A glutamine lies amid leucine and methionine side chains on a largely helical face of the target, a bacterial protein-tyrosine-phosphatase, with acidic residues around the edge of the site.

Target sequence: MIKVLFICHGNICRSTMAEYVMKHLVKQSGIESDFFIDSAGTSNEEHGNPVHRGTQKKLRKEGIPCGNHRARKMCREEYAAFDYIICMERYNIQNIMRIIGNDPEHKVQRLLDYTNRPRDIADPWYTGNFDETFDDVMEGCQAFLSYLMEHLQ

Starting minibinder (81 residues): QSKKDKKLDKQIKELWKIFMKLYNKIRKSKGNKKKQIALLKKMIKYYKQAKKLAKKSKSRKAKIMVRFMKVTLKFAERAVQ

The two are predicted to dock like this:
């Protein structure tokens, strides 16, 4: 079982979008049982809050089910619990390092680092552009899943 | 995994790469339905080629990749609407 944790700042927009996109891709590809997929934030600012309405609306428009995830901050102990800790932007990585101290197993990367054009995913909380964020998240999830398929038995 | 299946996996992976470039171009072509439809037709062609190759394979990886292409094709179709 491959265990994936998606990370952004607030855990209501980008990381939750990535969680539900990835869950949908693995389910529709017939490999859902090979994965455990969750998301968390680098901050407690949104603790307990549901997925942002903009993310919910975008997922619905794309025909992707959105679950009942509640925002939470990643804790240090979760480093051992996951195989991949996938951030949306470089600033997320910096903040995760303050939580975990070190990344000796090289679990921490940006989602778009799996693509041919590594880059940050803009925060739609500030841009207002959930379409652009979705396109980036989908591109990243497709590249990441293609990478992970090299390691399936 | 046989040499035949490894070769088929590589061929399907190359088709996947081309397929994904077409998908990304559809995404970047919002407002140009004629271009999006042309790109979608090419995506369908590559999907059918990959599906045909996967029928020759006993590889679990080949089957999963074709399903993944099919899922991606549904997103492309929605984007063209």
């Amino acid at each position: 079982m491959i265990k994936v944790l998606f990370i952004c700042h607030g855990n209501i927009c980008r990381s939750t979008m990535a969680e539900y996109v990835m869950k949908h891709l693995v389910k529709q590809s017939g490999i859902e049982s090979d994965f455990f997929i969750d998301s968390a934030g680098t901050s407690n600012e949104e603790h307990g809050n549901p997925v942002h309405r903009g993310t919910q609306k975008k997922l619905r428009k794309e025909g992707i089910p959105c679950g009942n995830h509640r925002a939470r901050k990643m804790c240090r102990e979760e480093y051992a619990a996951f195989d991949y800790i996938i951030c949306m932007e470089r600033y997320n990585i910096q903040n995760i390092m303050r939580i975990i101290g070190n990344d000796p197993e090289h679990k921490v990367q940006r989602l778009l680092d799996y693509t041919n054009r590594p880059r940050d995913i803009a925060d739609p909380w500030y841009t207002g552009n959930f379409d652009e964020t979705f396109d980036d998240v989908m591109e990243g999830c497709q590249a990441f899943l293609s990478y992970l398929m090299e390691h399936l038995q | 995994q046989s040499k035949k299946d490894k070769k088929l996996d590589k061929q399907i992976k190359e088709l996947w790469k081309i397929f994904m470039k077409l998908y990304n171009k559809i995404r970047k072509s919002k407002g140009n339905k004629k271009k999006q439809i042309a790109l979608l037709k090419k995506m369908i062609k590559y999907y059918k080629q990959a599906k045909k190759l996967a029928k020759k394979s006993k590889s679990r990886k080949a089957k999963i990749m074709v399903r993944f292409m099919k899922v991606t094709l549904k997103f492309a179709e929605r984007a063209v609407q």

All structures here are computational models, and the effects on binding are predicted from them without experimental testing.

That glutamine, target Gln142, initially forms a hydrogen bond with binder Thr72 and touches binder Met20, Tyr23 and Phe68. Binder helix 3 covers the nonpolar surface with Ile64, Met65, Phe68 and Phe75, while helix 1 forms salt bridges to target Glu150 and Asp135. Each mutant of the binder is compared with the baseline, the best design up to that point.

Lys13Glu with Phe68Tyr scores far below the baseline. No reliable pose emerges, so the cause is uncertain. Glutamate would put a negative charge where lysine pairs with target Glu150, and tyrosine would bring a hydroxyl among target Leu25, Leu145 and Met149.

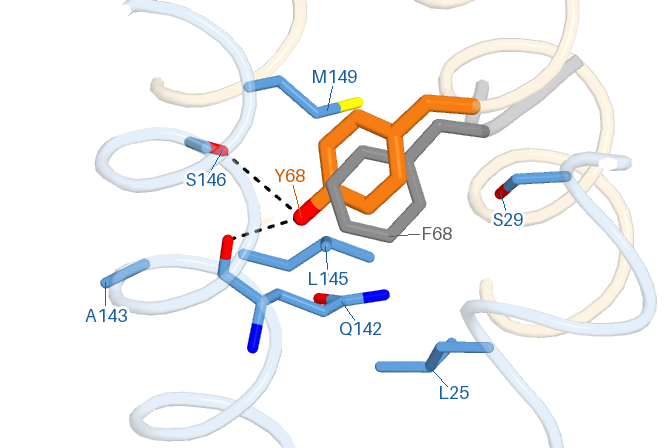
Phe68Tyr is shown with the old side chain in gray, the new in orange, and target residues including Leu25, Gln142 and Leu145 in blue. In every panel, a dashed line is a polar contact in that particular model; the text follows the consensus of the predictions, so the two can differ.

The Tyr23Phe/Phe75Ile mutant underperforms in silico. Both new side chains still touch target Met138, but position 23 loses target Gln142, and position 75 loses target His24 and Ile64. Isoleucine probably cannot span the surface that the ring covers.

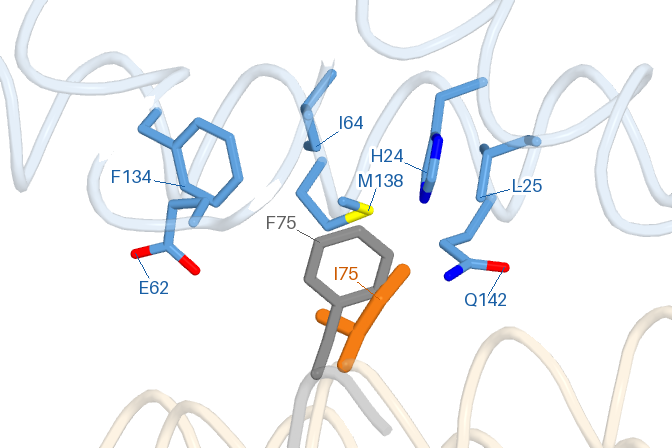
Phe75Ile is shown with target His24, Ile64 and Met138.

Together, Arg60Glu, Lys61Arg and Thr72Ile are predicted to destabilize the complex greatly. The charge reversal removes a salt bridge to target Asp34, and isoleucine rests against target Gln142 without hydrogen bonding. New contacts, including binder Arg61 on target Gln153, apparently do not compensate.

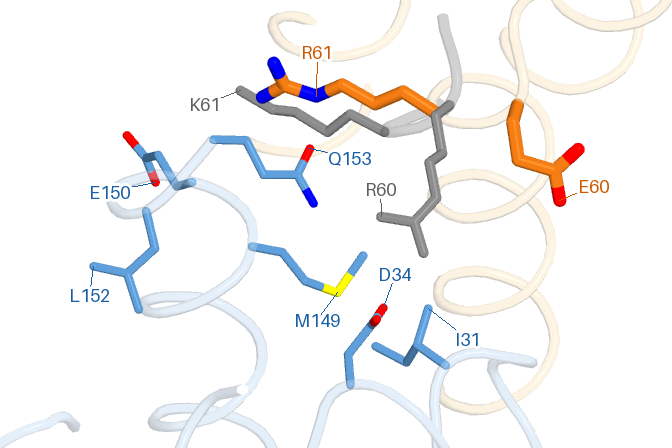
Lys61Arg and Arg60Glu appear with target Asp34, Glu150 and Gln153.

Combining Arg27Phe with Phe68Met is computed to be highly unfavorable. Binder Phe27 still touches target Asp135 but cannot supply arginine's salt bridge or hydrogen bond. Binder Met68 keeps target Leu145 and adds Ser146, while giving up target Leu25, Gln142 and Met149. Either loss could matter.

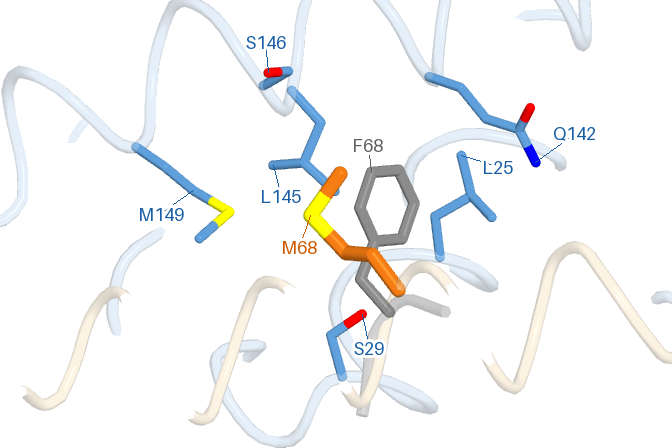
Phe68Met is drawn with target Leu25, Leu145, Ser146 and Met149.

Ile26Leu in helix 1 and Ile37Lys in helix 2 are jointly predicted to be deleterious. Neither position engages the target consistently, before or after, yet hydrogen bonds to target Ser146 and Glu62 disappear. Altered packing within the binder is one possible cause.

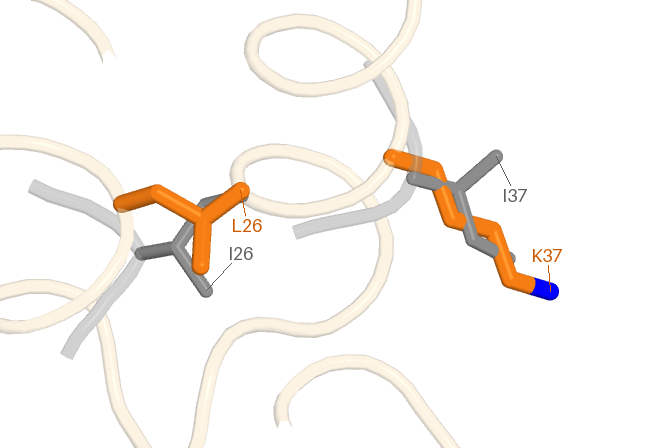
Ile26Leu and Ile37Lys are shown with no target residue nearby.

The Phe68Gly/Val71Phe mutant underperforms severely in silico, and its placement on the target becomes uncertain. Glycine removes the central ring and tends to weaken helices, while phenylalanine adds bulk where valine meets target Gln28.

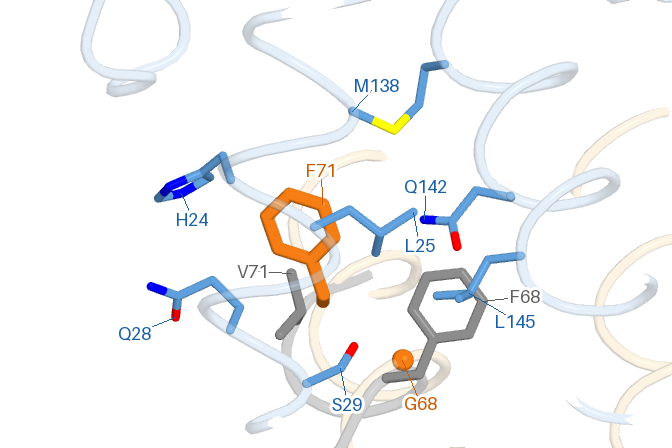
Phe68Gly and Val71Phe appear with target Leu25, Gln28 and Leu145.

With Asn24Arg and Arg67Tyr, the design scores far below the baseline. Originally, the asparagine only grazes target Glu139 and the arginine lies against target Ser29. The mutant has no dependable pose, and these modest contacts do not explain so large a drop.

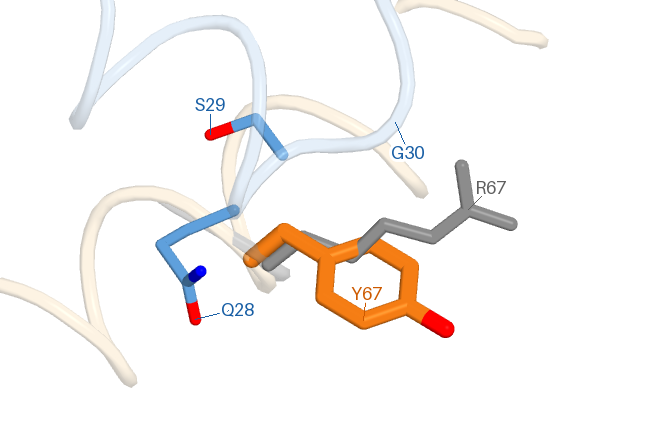
Arg67Tyr is shown with target Gln28, Ser29 and Gly30.

Lys30Arg plus Ile64Tyr is predicted to be strongly deleterious. Arg30, in a binder loop, keeps the salt bridge to target Asp135 but approaches the positive charge of target Lys58. Tyrosine retains the contacts with target Ile31 and Met149, though binder Met65 loses the latter, which may reflect crowding.

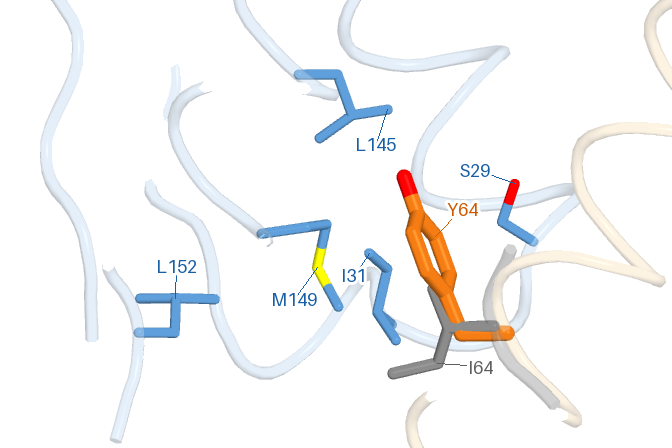
Ile64Tyr is drawn with target Ile31, Met149 and Leu152.

Arg60Lys and Arg67Phe together are predicted to destabilize the complex markedly, and no reliable pose remains. Lysine keeps the charge but may reach target Asp34 less well, while phenylalanine would set a nonpolar ring beside target Ser29. The two effects cannot be separated.

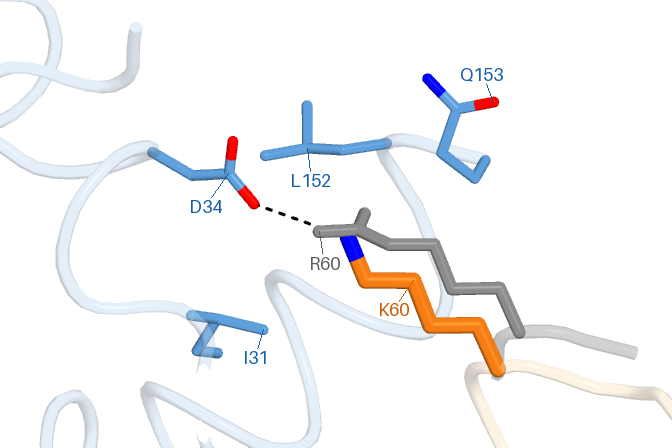
Arg60Lys appears with target Ile31, Asp34 and Leu152.

The Trp16Met/Lys21Leu mutant outperforms the starting design in silico and becomes the baseline. In helix 1, methionine gives up tryptophan's hydrogen bond and most of its contact with target Ser146, while position 21, previously without a steady partner, just brushes target Asn116. The contacts do not explain the gain, although both new residues generally suit helices.

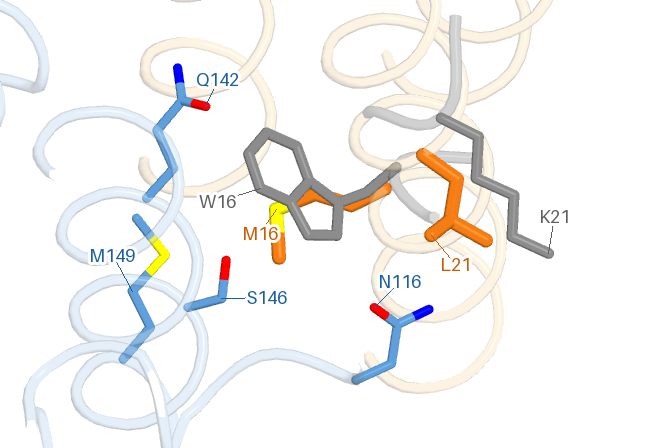
Trp16Met and Lys21Leu are shown with target Asn116, Ser146 and Met149.

Met20Asp with Asn24Ala is computed to be very unfavorable. Position 20 leaves target Gln142 and only grazes Ser146, and alanine loses the contact that asparagine makes with target Glu139 in this baseline. The shorter side chains may leave helix 1 poorly supported in this context.

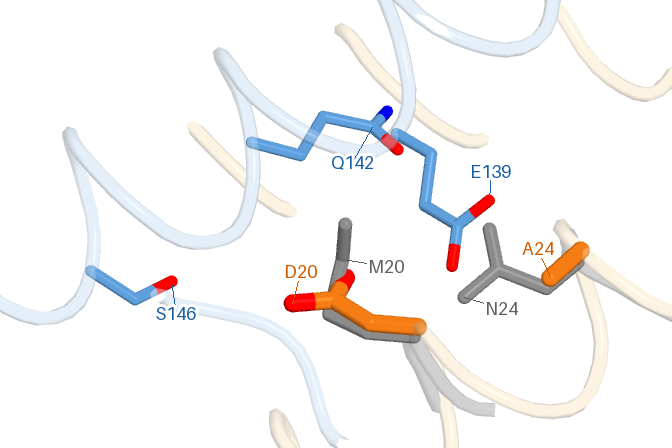
Met20Asp and Asn24Ala are drawn with target Glu139, Gln142 and Ser146.

The combination of Lys13Leu, Ile64Val and Met65Phe is predicted to be beneficial, and all three mutations are carried forward. Leucine stays against target Glu150 without the salt bridge, valine keeps target Ile31 and Met149, and phenylalanine turns a marginal contact with Met149 into full packing. Binder Met16 also reaches target Met149, and binder Lys61 hydrogen bonds to the backbone of target Leu152. Better burial of Met149 plausibly outweighs the lost charge pair.

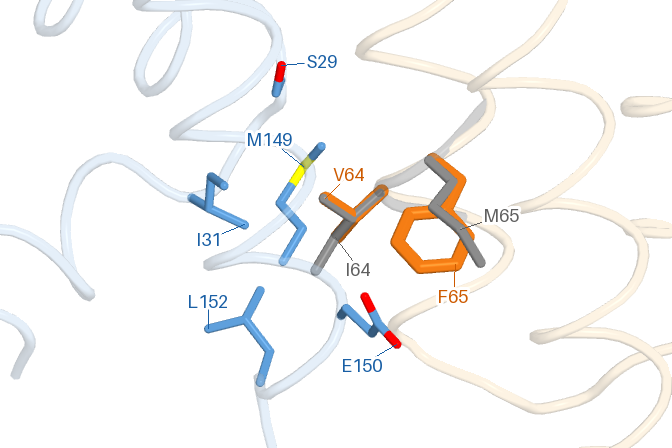
Ile64Val and Met65Phe appear with target Ile31, Met149 and Leu152.

On this baseline, Met20Asp, Asn24Ala and Phe68Leu together are predicted to be neutral and are not retained. Alanine again loses target Glu139, but aspartate now touches target Gln142. Leucine keeps target Leu145 and trades Gln142 and Met149 for Leu25 and Ser29, while binder Lys17 gains a salt bridge to target Glu150. Either Phe68Leu or the changed baseline could explain why the earlier pair is now tolerated.

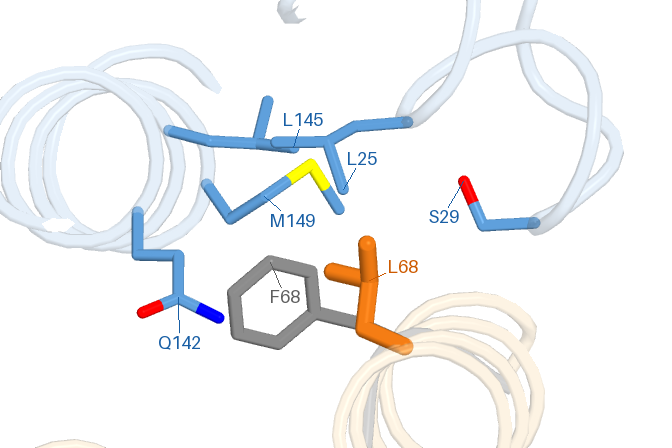
Phe68Leu is shown with target Leu25, Ser29 and Leu145.

Asn24Val with Thr72Gln scores above the baseline and replaces it. Valine preserves the contact with target Glu139, and glutamine preserves the hydrogen bond to target Gln142. That residue loses binder Tyr23 but gains a hydrogen bond to the backbone of binder Met20. Bonding to both helices may account for the improvement, although neither mutation is tested alone.

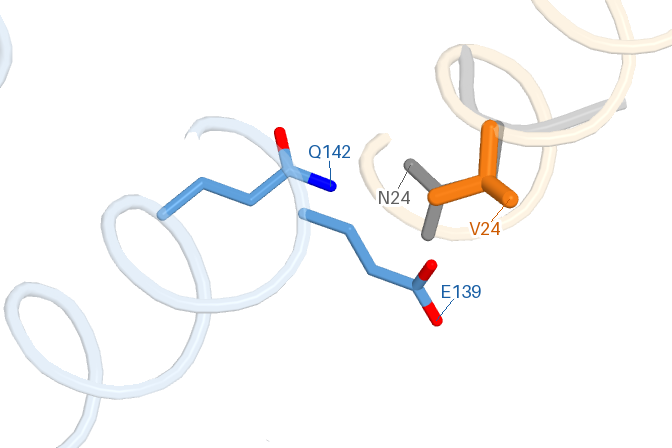
Asn24Val is drawn with target Glu139 and Gln142.

The Tyr23His/Arg78Glu mutant scores about level with the baseline, which stays in place. Histidine keeps target Met138 and adds a hydrogen bond to target Gln142. Glutamate loses arginine's faint contacts with target Lys61 and Glu62, and binder Phe75 also parts from Glu62. Small gains and losses may cancel.

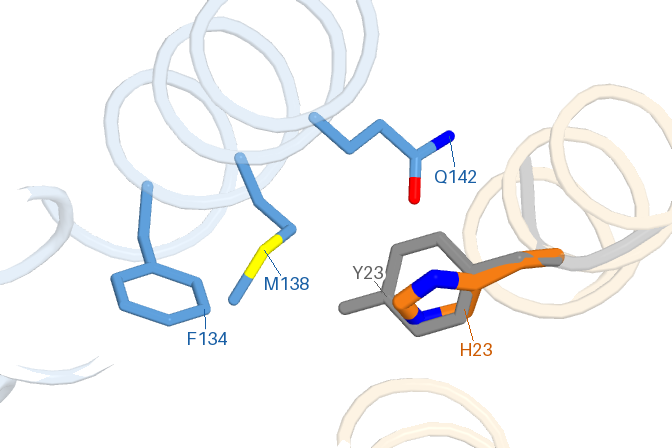
Tyr23His appears with target Phe134, Met138 and Gln142.

Met20Arg plus Phe68Tyr is computed to be unfavorable. Position 20 exchanges target Ser146 for Ala143 and loses its backbone hydrogen bond to target Gln142. Tyrosine bonds to the Gln142 backbone but loses target Leu25, and binder Met16 leaves target Met149. The added polarity probably disturbs nonpolar packing.

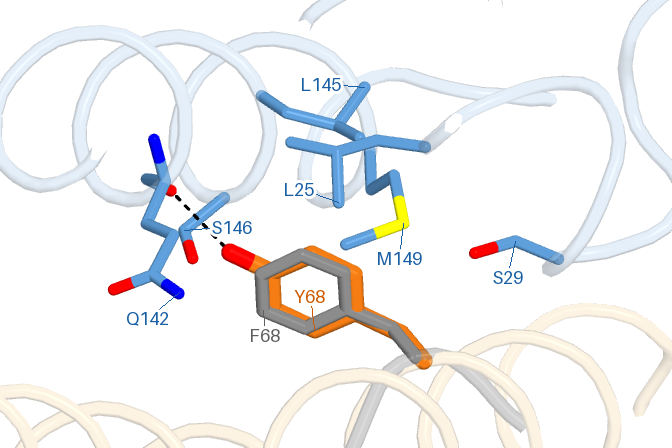
Phe68Tyr is shown with target Leu25, Gln142, Leu145 and Met149.

The best design overall carries Lys13Leu, Trp16Met, Lys21Leu, Asn24Val, Ile64Val, Met65Phe and Thr72Gln. It scores far above the starting design, and its interface is predicted with confidence.

Final sequence: QSKKDKKLDKQILELMKIFMLLYVKIRKSKGNKKKQIALLKKMIKYYKQAKKLAKKSKSRKAKVFVRFMKVQLKFAERAVQ

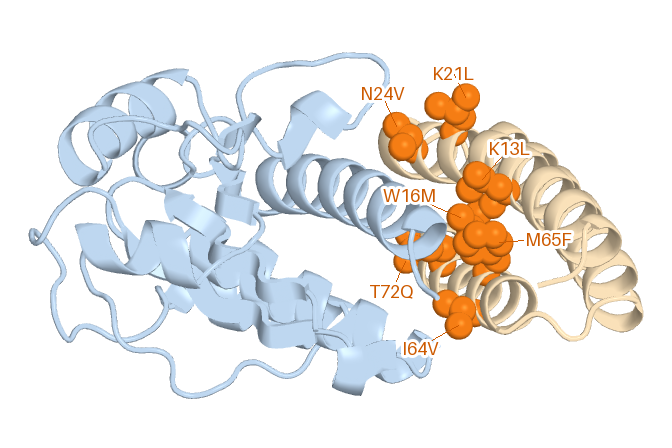
The final complex is shown with the target in pale blue, the binder in pale orange, and side chains that differ from the start as orange spheres.

For this target, the predictions favor a nonpolar center, with binder Phe68 over target Leu25, Leu145 and Met149, and binder Met16, Val64 and Phe65 gathered around that methionine. Leucine at position 68 is tolerated in one combination. Rings at binder positions 23 and 75 cover target Met138, and binder Val24 meets target Glu139. Target Gln142 appears best served by hydrogen bonds to binder Gln72 and the Met20 backbone. At the rim, the models favor positive side chains at binder positions 27, 30 and 60, facing target Glu62, Asp135 and Asp34, whereas the salt bridge from position 13 appears dispensable.

The predictions argue against glycine, methionine or tyrosine at binder position 68, aromatic residues at 27, 64 or 67, isoleucine at 72 or 75, and a negative charge at 60. Each of these occurs only alongside other mutations, so its individual cost remains an inference.